The binder covers a mostly helical patch on an HMA domain-containing protein from Rhizobium meliloti, together with the adjoining loops and a little of a strand. Alanines and other nonpolar residues make up much of this surface, with several acidic side chains among them.

Target sequence: MYSLSISDMTCSHCAGTVETAVKSVDPNARVTVDLLAKTASIESDIGLAAFVAAIEDAGYKASASNACCSQGA

Starting antibody Fv: VH: QVQLVQSGAEVKKPGASVKVSCKAFGYTFTKSAIHWVRQAPGQGLEWVGWIIIGTDRTNYAQKFQGRVTMTRDTSISTAYMELSRLRSDDTAVYYCARDGGEEDQSIIWGQGTMVTVSS VL: DIQMTQSPSSVSASVGDRVTIACRASESVSNYLNWYQQRPGKAPQLLIYAGSNLHSGVPSRFSGSGSGTDFTLTINSLQPEDFATYYCQQLLRDPITFGGGTKLEIK

Computed backbone of the complex, before any changes:
Amino acid sequence: MYSLSISDMTCSHCAGTVETAVKSVDPNARVTVDLLAKTASIESDIGLAAFVAAIEDAGYKASASNACCSQGA
Amino acid sequence: QVQLVQSGAEVKKPGASVKVSCKAFGYTFTKSAIHWVRQAPGQGLEWVGWIIIGTDRTNYAQKFQGRVTMTRDTSISTAYMELSRLRSDDTAVYYCARDGGEEDQSIIWGQGTMVTVSS
Amino acid sequence: DIQMTQSPSSVSASVGDRVTIACRASESVSNYLNWYQQRPGKAPQLLIYAGSNLHSGVPSRFSGSGSGTDFTLTINSLQPEDFATYYCQQLLRDPITFGGGTKLEIK
Repeated sequence: MYSLSISDMTCSHCAGTVETAVKSVDPNARVTVDLLAKTASIESDIGLAAFVAAIEDAGYKASASNACCSQGA
Repeated sequence: QVQLVQSGAEVKKPGASVKVSCKAFGYTFTKSAIHWVRQAPGQGLEWVGWIIIGTDRTNYAQKFQGRVTMTRDTSISTAYMELSRLRSDDTAVYYCARDGGEEDQSIIWGQGTMVTVSS
Repeated sequence: DIQMTQSPSSVSASVGDRVTIACRASESVSNYLNWYQQRPGKAPQLLIYAGSNLHSGVPSRFSGSGSGTDFTLTINSLQPEDFATYYCQQLLRDPITFGGGTKLEIK
């Protein structure tokens, strides 16, 4: 599971745009966006760099995060 | 068995183009990404770009932007890299590699294709 | 772009030695770092993924450590088949970048 911090994701439309960007790389990806935490969690067989590129093409800054909404790992 | 098999060596003159193929075996090609990486003789590894097979989305290193095109044919499980306006410093072995995803346990490299550009 | 600086560029060692190879990223790559072994005339082979995880079939004398910007590949009890060139690679952000390589030679 990849965890990205997207600090400029400030509204529900922003969350939808991030989900769309993730799905544009891998339609089969499991994506969970937490607008309050400003994080996106991604499960995919495709490397993280492609998702970072797609989210940034959509106008959002993404960075790797270990402070995701997950509690188990 | 998962493997990537590349087309044979190529010798080109400056100004020409080359198209290298990379055929995938033993896995679901359309759920993967293919990276292209080159290595000049005696030098290190240099990333050229990737193609997302399922969506046909691509991204190229800036130095190749405008000269490289990555494509695929899903009916024959084959990815392609075409590099145009060749020059002598494009002489390298060109590798395709399947992206390993979050577990990285499935990263597989092709055997490499030597491209020689000489006048 | 994230620059990967690998050191040393070459090392001479004997069978049985312990060797360490360093890789430094110009900015954090978290744990999105792989190590590869490349024998002459062959494609690179994955050794370590996600900074510290041993790839299937890789001997346990190989280990990876570090996160963020500073990573280390360690080979304990060097074997004759370990004489090769080693590369680190960051996979966090395009352009994907590699270290300059470390050539491990027999002494």

Binder residues are marked HC for the heavy chain and LC for the light chain, and numbering runs sequentially along each chain instead of following an antibody scheme. All structures and binding effects described here are computed, and none has been measured in the laboratory. Each step makes a substitution in the best design so far and is compared with that design.

Step 1 is LC L91Y. In simulations of the complex, this variant is predicted to bind less favorably than the starting design, which stays in place. The leucine, in CDR-L3, only grazes target L48 and A49, and the tyrosine does no more. Elsewhere, LC S30 gains a hydrogen bond to the backbone of target S65, and LC R93 settles against target V52. These contacts do not explain the loss, but they show that added contacts need not mean a better design.

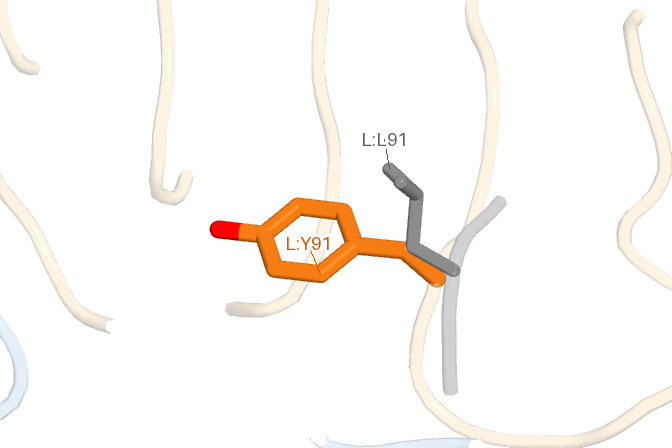
Close-up of LC L91Y, with the old side chain gray and the new one orange; target residues, blue in the close-ups, are too distant to be drawn here. Dashes in these pictures mark polar contacts in a single prediction; the text counts only contacts that most of the models share.

Step 2 is HC I52L, and its predicted outcome is a strongly destabilized complex. The isoleucine, in CDR-H2, rests against target V25 and I46. With leucine, the binder cannot be placed reliably, so there are no new contacts to compare. The two side chains have the same size and similar hydrophobicity, which suggests that the position of the branch matters to the fit. Isoleucine stays.

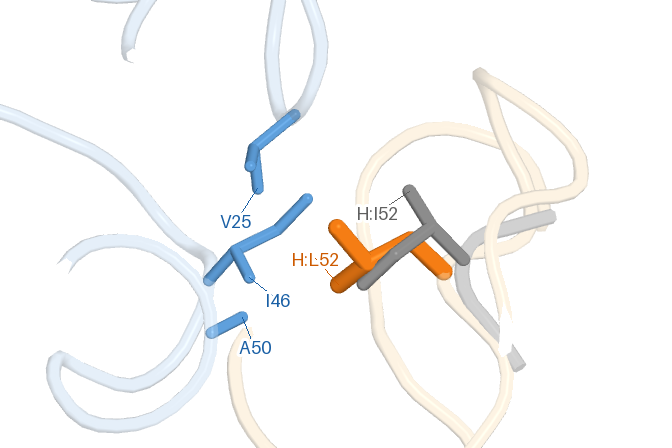
HC I52L, overlaid on the earlier pose, with target V25, I46 and A50.

Step 3 checks HC W50L in silico, and it looks like a large downgrade. The CDR-H2 tryptophan lies against target A50, whereas the leucine variant has no dependable binding geometry. Alanines leave a helix face fairly flat, and a broad indole ring can probably cover such a face in a way that the smaller leucine cannot. The substitution is dropped.

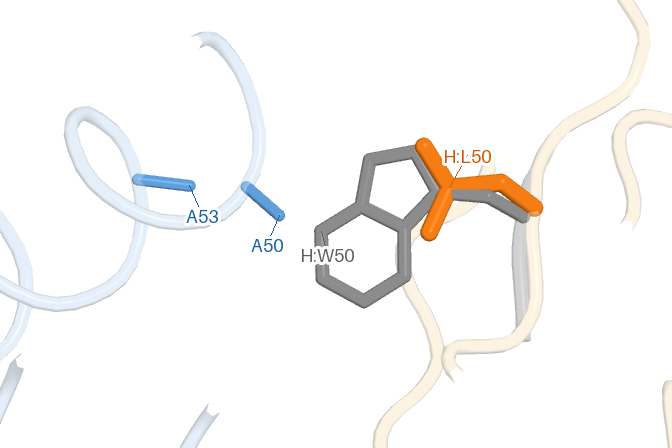
HC W50L, overlaid on the earlier pose, with target A50 and A53.

In step 4, when LC I96V is introduced, the modelled complex is weaker. The isoleucine, in CDR-L3, just reaches target A49, while valine, shorter by a carbon, makes no lasting contact with the target. Even this marginal reach may be useful, or the extra carbon may support neighboring binder side chains. Isoleucine is retained.

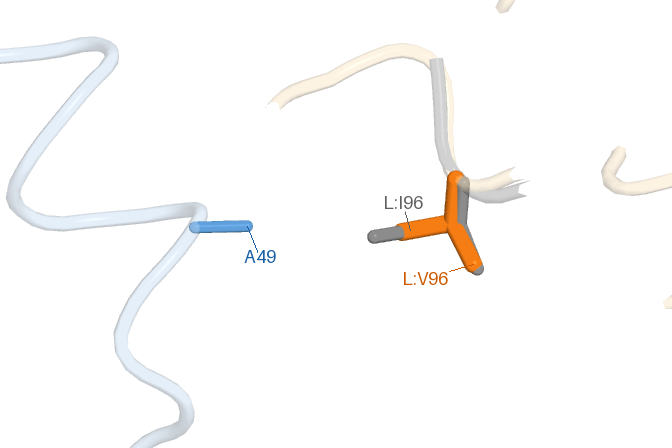
LC I96V beside target A49.

Step 5 is HC G100H, and its computed annotation is strongly affinity-reducing. The glycine, in CDR-H3, only brushes target D45, and the histidine variant cannot be positioned with confidence. So light a contact is unlikely to account for the loss. More plausibly, the loop has no room for a ring here or needs a backbone shape that glycine adopts easily. Glycine stays.

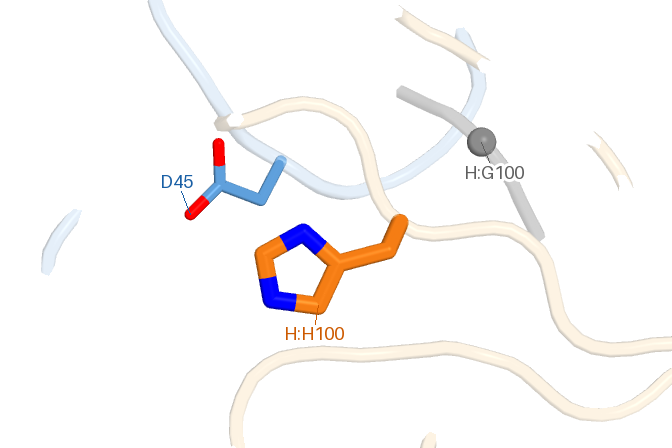
HC G100H, overlaid on the earlier pose, with target D45.

In step 6, what HC W50K produces is much weaker predicted binding. The tryptophan that covers target A50 is gone, and no reliable arrangement of the complex emerges. Lysine is narrow, flexible and charged, a poor match for an alanine-rich surface. Since nonpolar leucine also fares badly, the likely common cause is the loss of the large, flat ring. Tryptophan is kept.

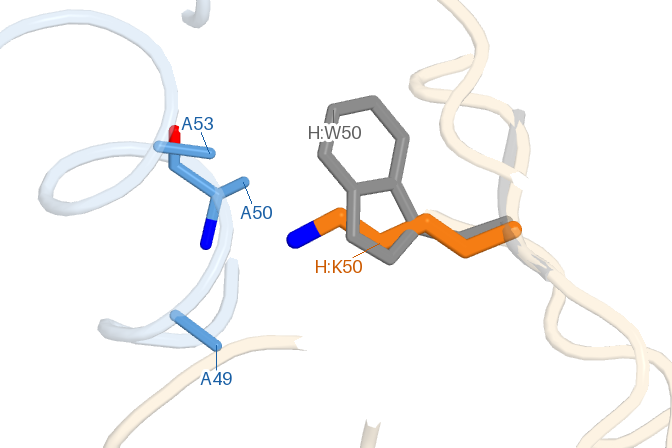
HC W50K, overlaid on the earlier pose, with target A49, A50 and A53.

Step 7 is HC G101V. In simulations, this variant is predicted to bind far less favorably than the best design so far, which remains the starting design. The glycine in CDR-H3 forms a backbone-to-backbone hydrogen bond with target D45, and with valine the placement of the binder becomes uncertain. Valine branches right beside the main chain, so it may hinder this close approach in the loop as it stands.

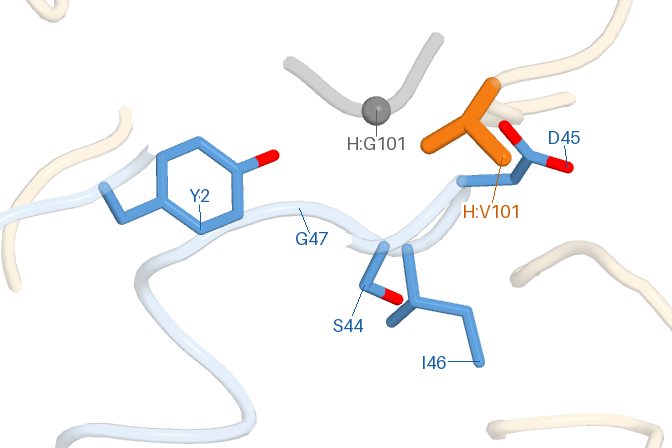
HC G101V, overlaid on the earlier pose, with target Y2 and S44 through G47.

Step 8 is HC E102R, and the computed outcome is a greatly stabilized complex. The CDR-H3 glutamate hydrogen-bonds to the backbone of target M1 and lies against target Y2, while its own backbone bonds to Y2 and to the backbone of target S44. Arginine keeps the interactions with Y2 and gives up those with M1 and S44. Elsewhere, LC R93 comes to rest on target V52, although that also happens in the unfavorable step 1.

The direct contacts therefore do not explain the gain. One reasonable inference is electrostatic: a negative charge is removed near target D45, on a surface that is already acidic. HC E102R is carried forward in the best design so far.

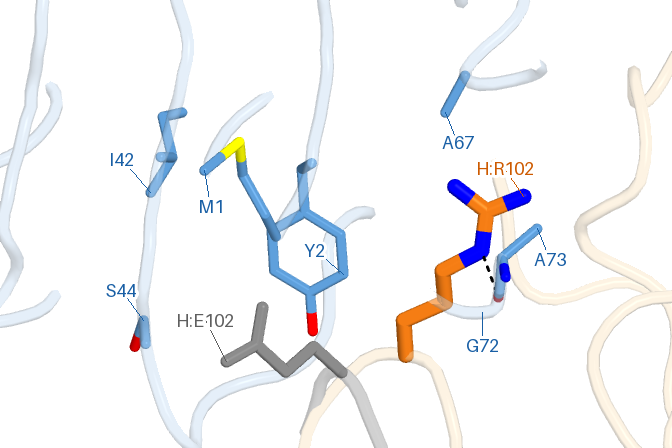
HC E102R with nearby target residues, including M1, Y2, I42 and S44.

Step 9 checks HC R102F in silico, and it looks like a wash. Like arginine, phenylalanine sits against target Y2 and bonds to it through the backbone, and it also leans on target M1. An uncharged ring serves about as well as a cation, which suggests that step 8 owes more to losing glutamate than to gaining a positive charge. Arginine stays.

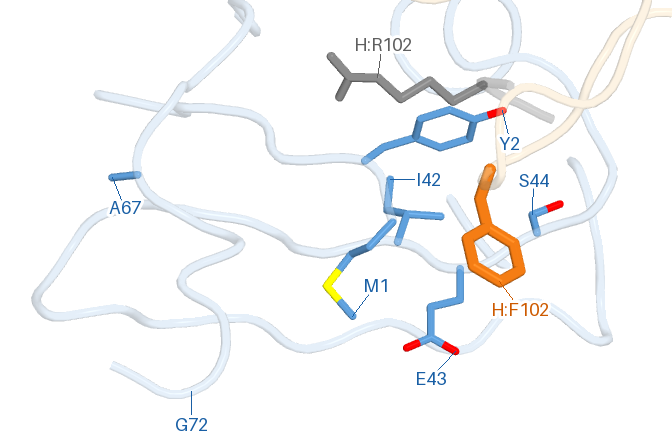
HC R102F with nearby target residues, including M1, Y2, E43 and S44.

In step 10, when HC R102K is introduced, the predicted complex is about as tight as before. Lysine trades the contacts with target Y2 for packing and a salt bridge with target D45, and LC N31 picks up a contact with target A67. Arginine, phenylalanine and lysine thus fare alike through different contacts, consistent with a tolerant position where the acid is the liability. Arginine is again retained.

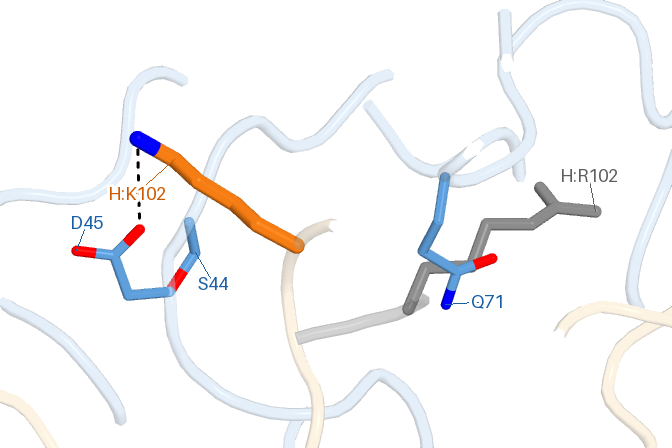
HC R102K, with the old binder overlaid on the new pose, beside target S44, D45 and Q71.

Step 11 is HC Q105P, and its computed annotation is roughly affinity-neutral. Neither glutamine nor proline holds a steady contact with the target from this CDR-H3 position. Proline restricts the backbone, but the loop appears to accept that without clear cost or benefit. The substitution is not carried forward.

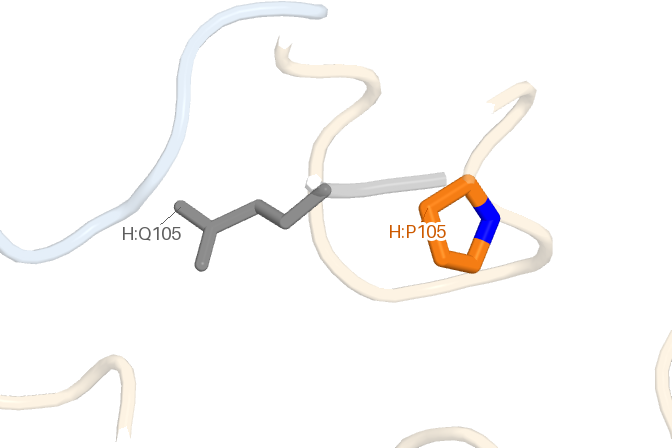
HC Q105P, with the old binder overlaid on the new pose and no target residue near enough to draw.

In step 12, HC D99H produces much weaker predicted binding. The aspartate in CDR-H3 hydrogen-bonds to the backbone of target G47. The histidine variant docks differently, with the new ring against target H13, outside the original patch. A short carboxylate is well suited to accepting a bond from a backbone amide, and this one may help set the orientation of the binder. Aspartate stays, a reminder that an acid with a good partner can suit even an acidic target.

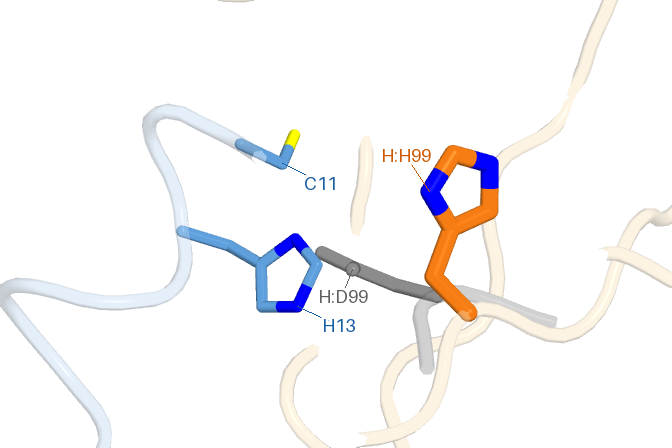
HC D99H, with the old binder overlaid on the new pose, beside target C11 and H13.

Step 13 is HC I52L, now in the design carrying HC R102. In simulations, the variant is predicted to bind less favorably than the best design so far. Leucine contacts target V25 and I46 just as isoleucine does, so the difference presumably lies in the finer fit. The penalty is smaller than in step 2, perhaps because the improved CDR-H3 holds the complex together despite a poorer fit here. Isoleucine is preferred in both settings and is kept.

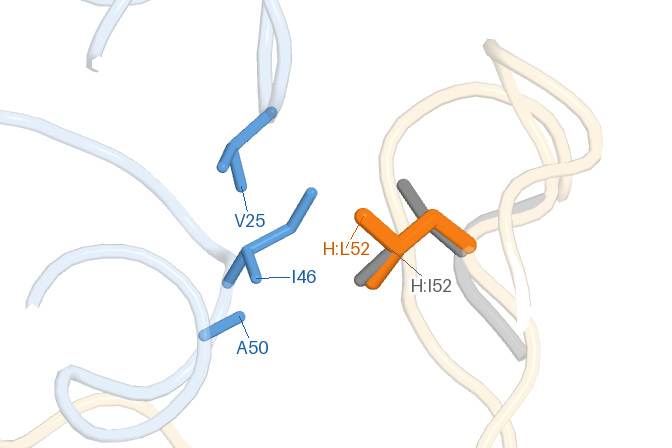
HC I52L beside target V25, I46 and A50.

Step 14 is HC G101F, and the predicted outcome leaves the stability of the complex essentially unchanged. In this design the glycine only skims target Y2 and S44 through G47, and phenylalanine skims Y2 alone. HC Q105 gains packing against target D45, while LC R93 loses its contact with target V52.

Bulk alone therefore seems not to rule out a residue at this position. The contrast with valine in step 7 could reflect side-chain branching or the change at neighboring HC position 102, and these variants do not separate the two. Glycine stays.

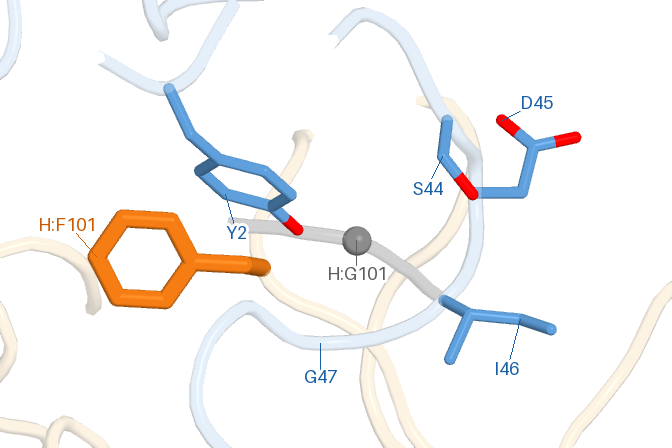
HC G101F beside target Y2 and S44 through G47.

Step 15 checks LC D94A in silico, and it looks like an upgrade. Aspartate and alanine alike make only glancing contact with target A49 from CDR-L3. The new contacts appear on the other chain, where HC W50 spreads onto target A49 and A53, and HC T55 gains a hydrogen bond to the backbone of target V25. Removing a carboxylate beside a nonpolar helix may lower the cost of shedding water and let the binder seat more closely. The substitution is carried forward.

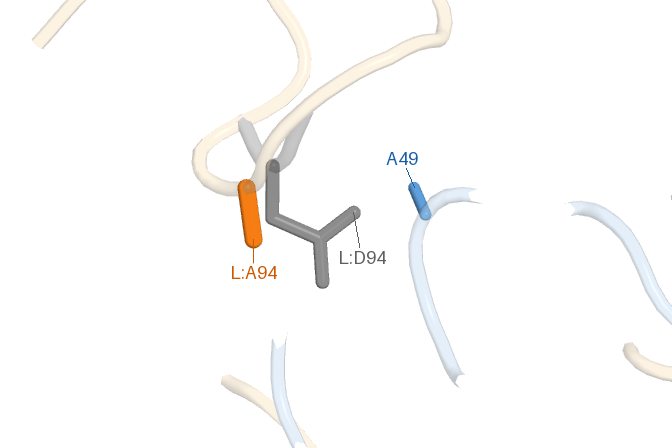
LC D94A beside target A49.

The best design overall is HC E102R/LC D94A. It is predicted to bind far more favorably than the starting design, and its interface is modelled with confidence.

Final sequence: VH: QVQLVQSGAEVKKPGASVKVSCKAFGYTFTKSAIHWVRQAPGQGLEWVGWIIIGTDRTNYAQKFQGRVTMTRDTSISTAYMELSRLRSDDTAVYYCARDGGREDQSIIWGQGTMVTVSS VL: DIQMTQSPSSVSASVGDRVTIACRASESVSNYLNWYQQRPGKAPQLLIYAGSNLHSGVPSRFSGSGSGTDFTLTINSLQPEDFATYYCQQLLRAPITFGGGTKLEIK

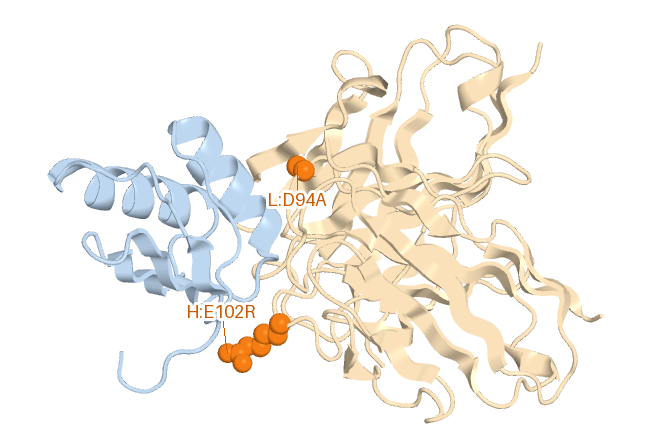
The whole final complex, with the target pale blue, the binder pale orange and the side chains that differ from the start as orange spheres.

For this target, the predictions favor well-shaped nonpolar side chains in CDR-H2: a broad tryptophan at HC 50 over target A49, A50 and A53, and isoleucine at HC 52 against target I46. In CDR-H3 they favor aspartate at HC 99, bonded to the backbone of target G47, and glycine at HC 100. HC G101 pairs with the backbone of target D45, although phenylalanine is tolerated there alongside HC R102. LC L91 and LC I96 are preferred to the alternatives tried, despite their light contact.

Other residues contribute to the final model but are not tested by substitution. LC Y32 and LC L92 cover target L48 and A64, and HC T55 meets target V25 and P27. HC R57 forms a salt bridge with target D57, as LC R93 does with target E56.

The predictions also favor removing the acids at HC 102 and LC 94. Alanine suits LC 94, and arginine, lysine and phenylalanine serve about equally at HC 102, where the arginine holds no steady target contact in the final model. The changes to avoid are replacing the HC 50 ring with leucine or lysine, moving the branch at HC 52, placing histidine at HC 99 or HC 100 and, at least beside HC E102, placing valine at HC 101.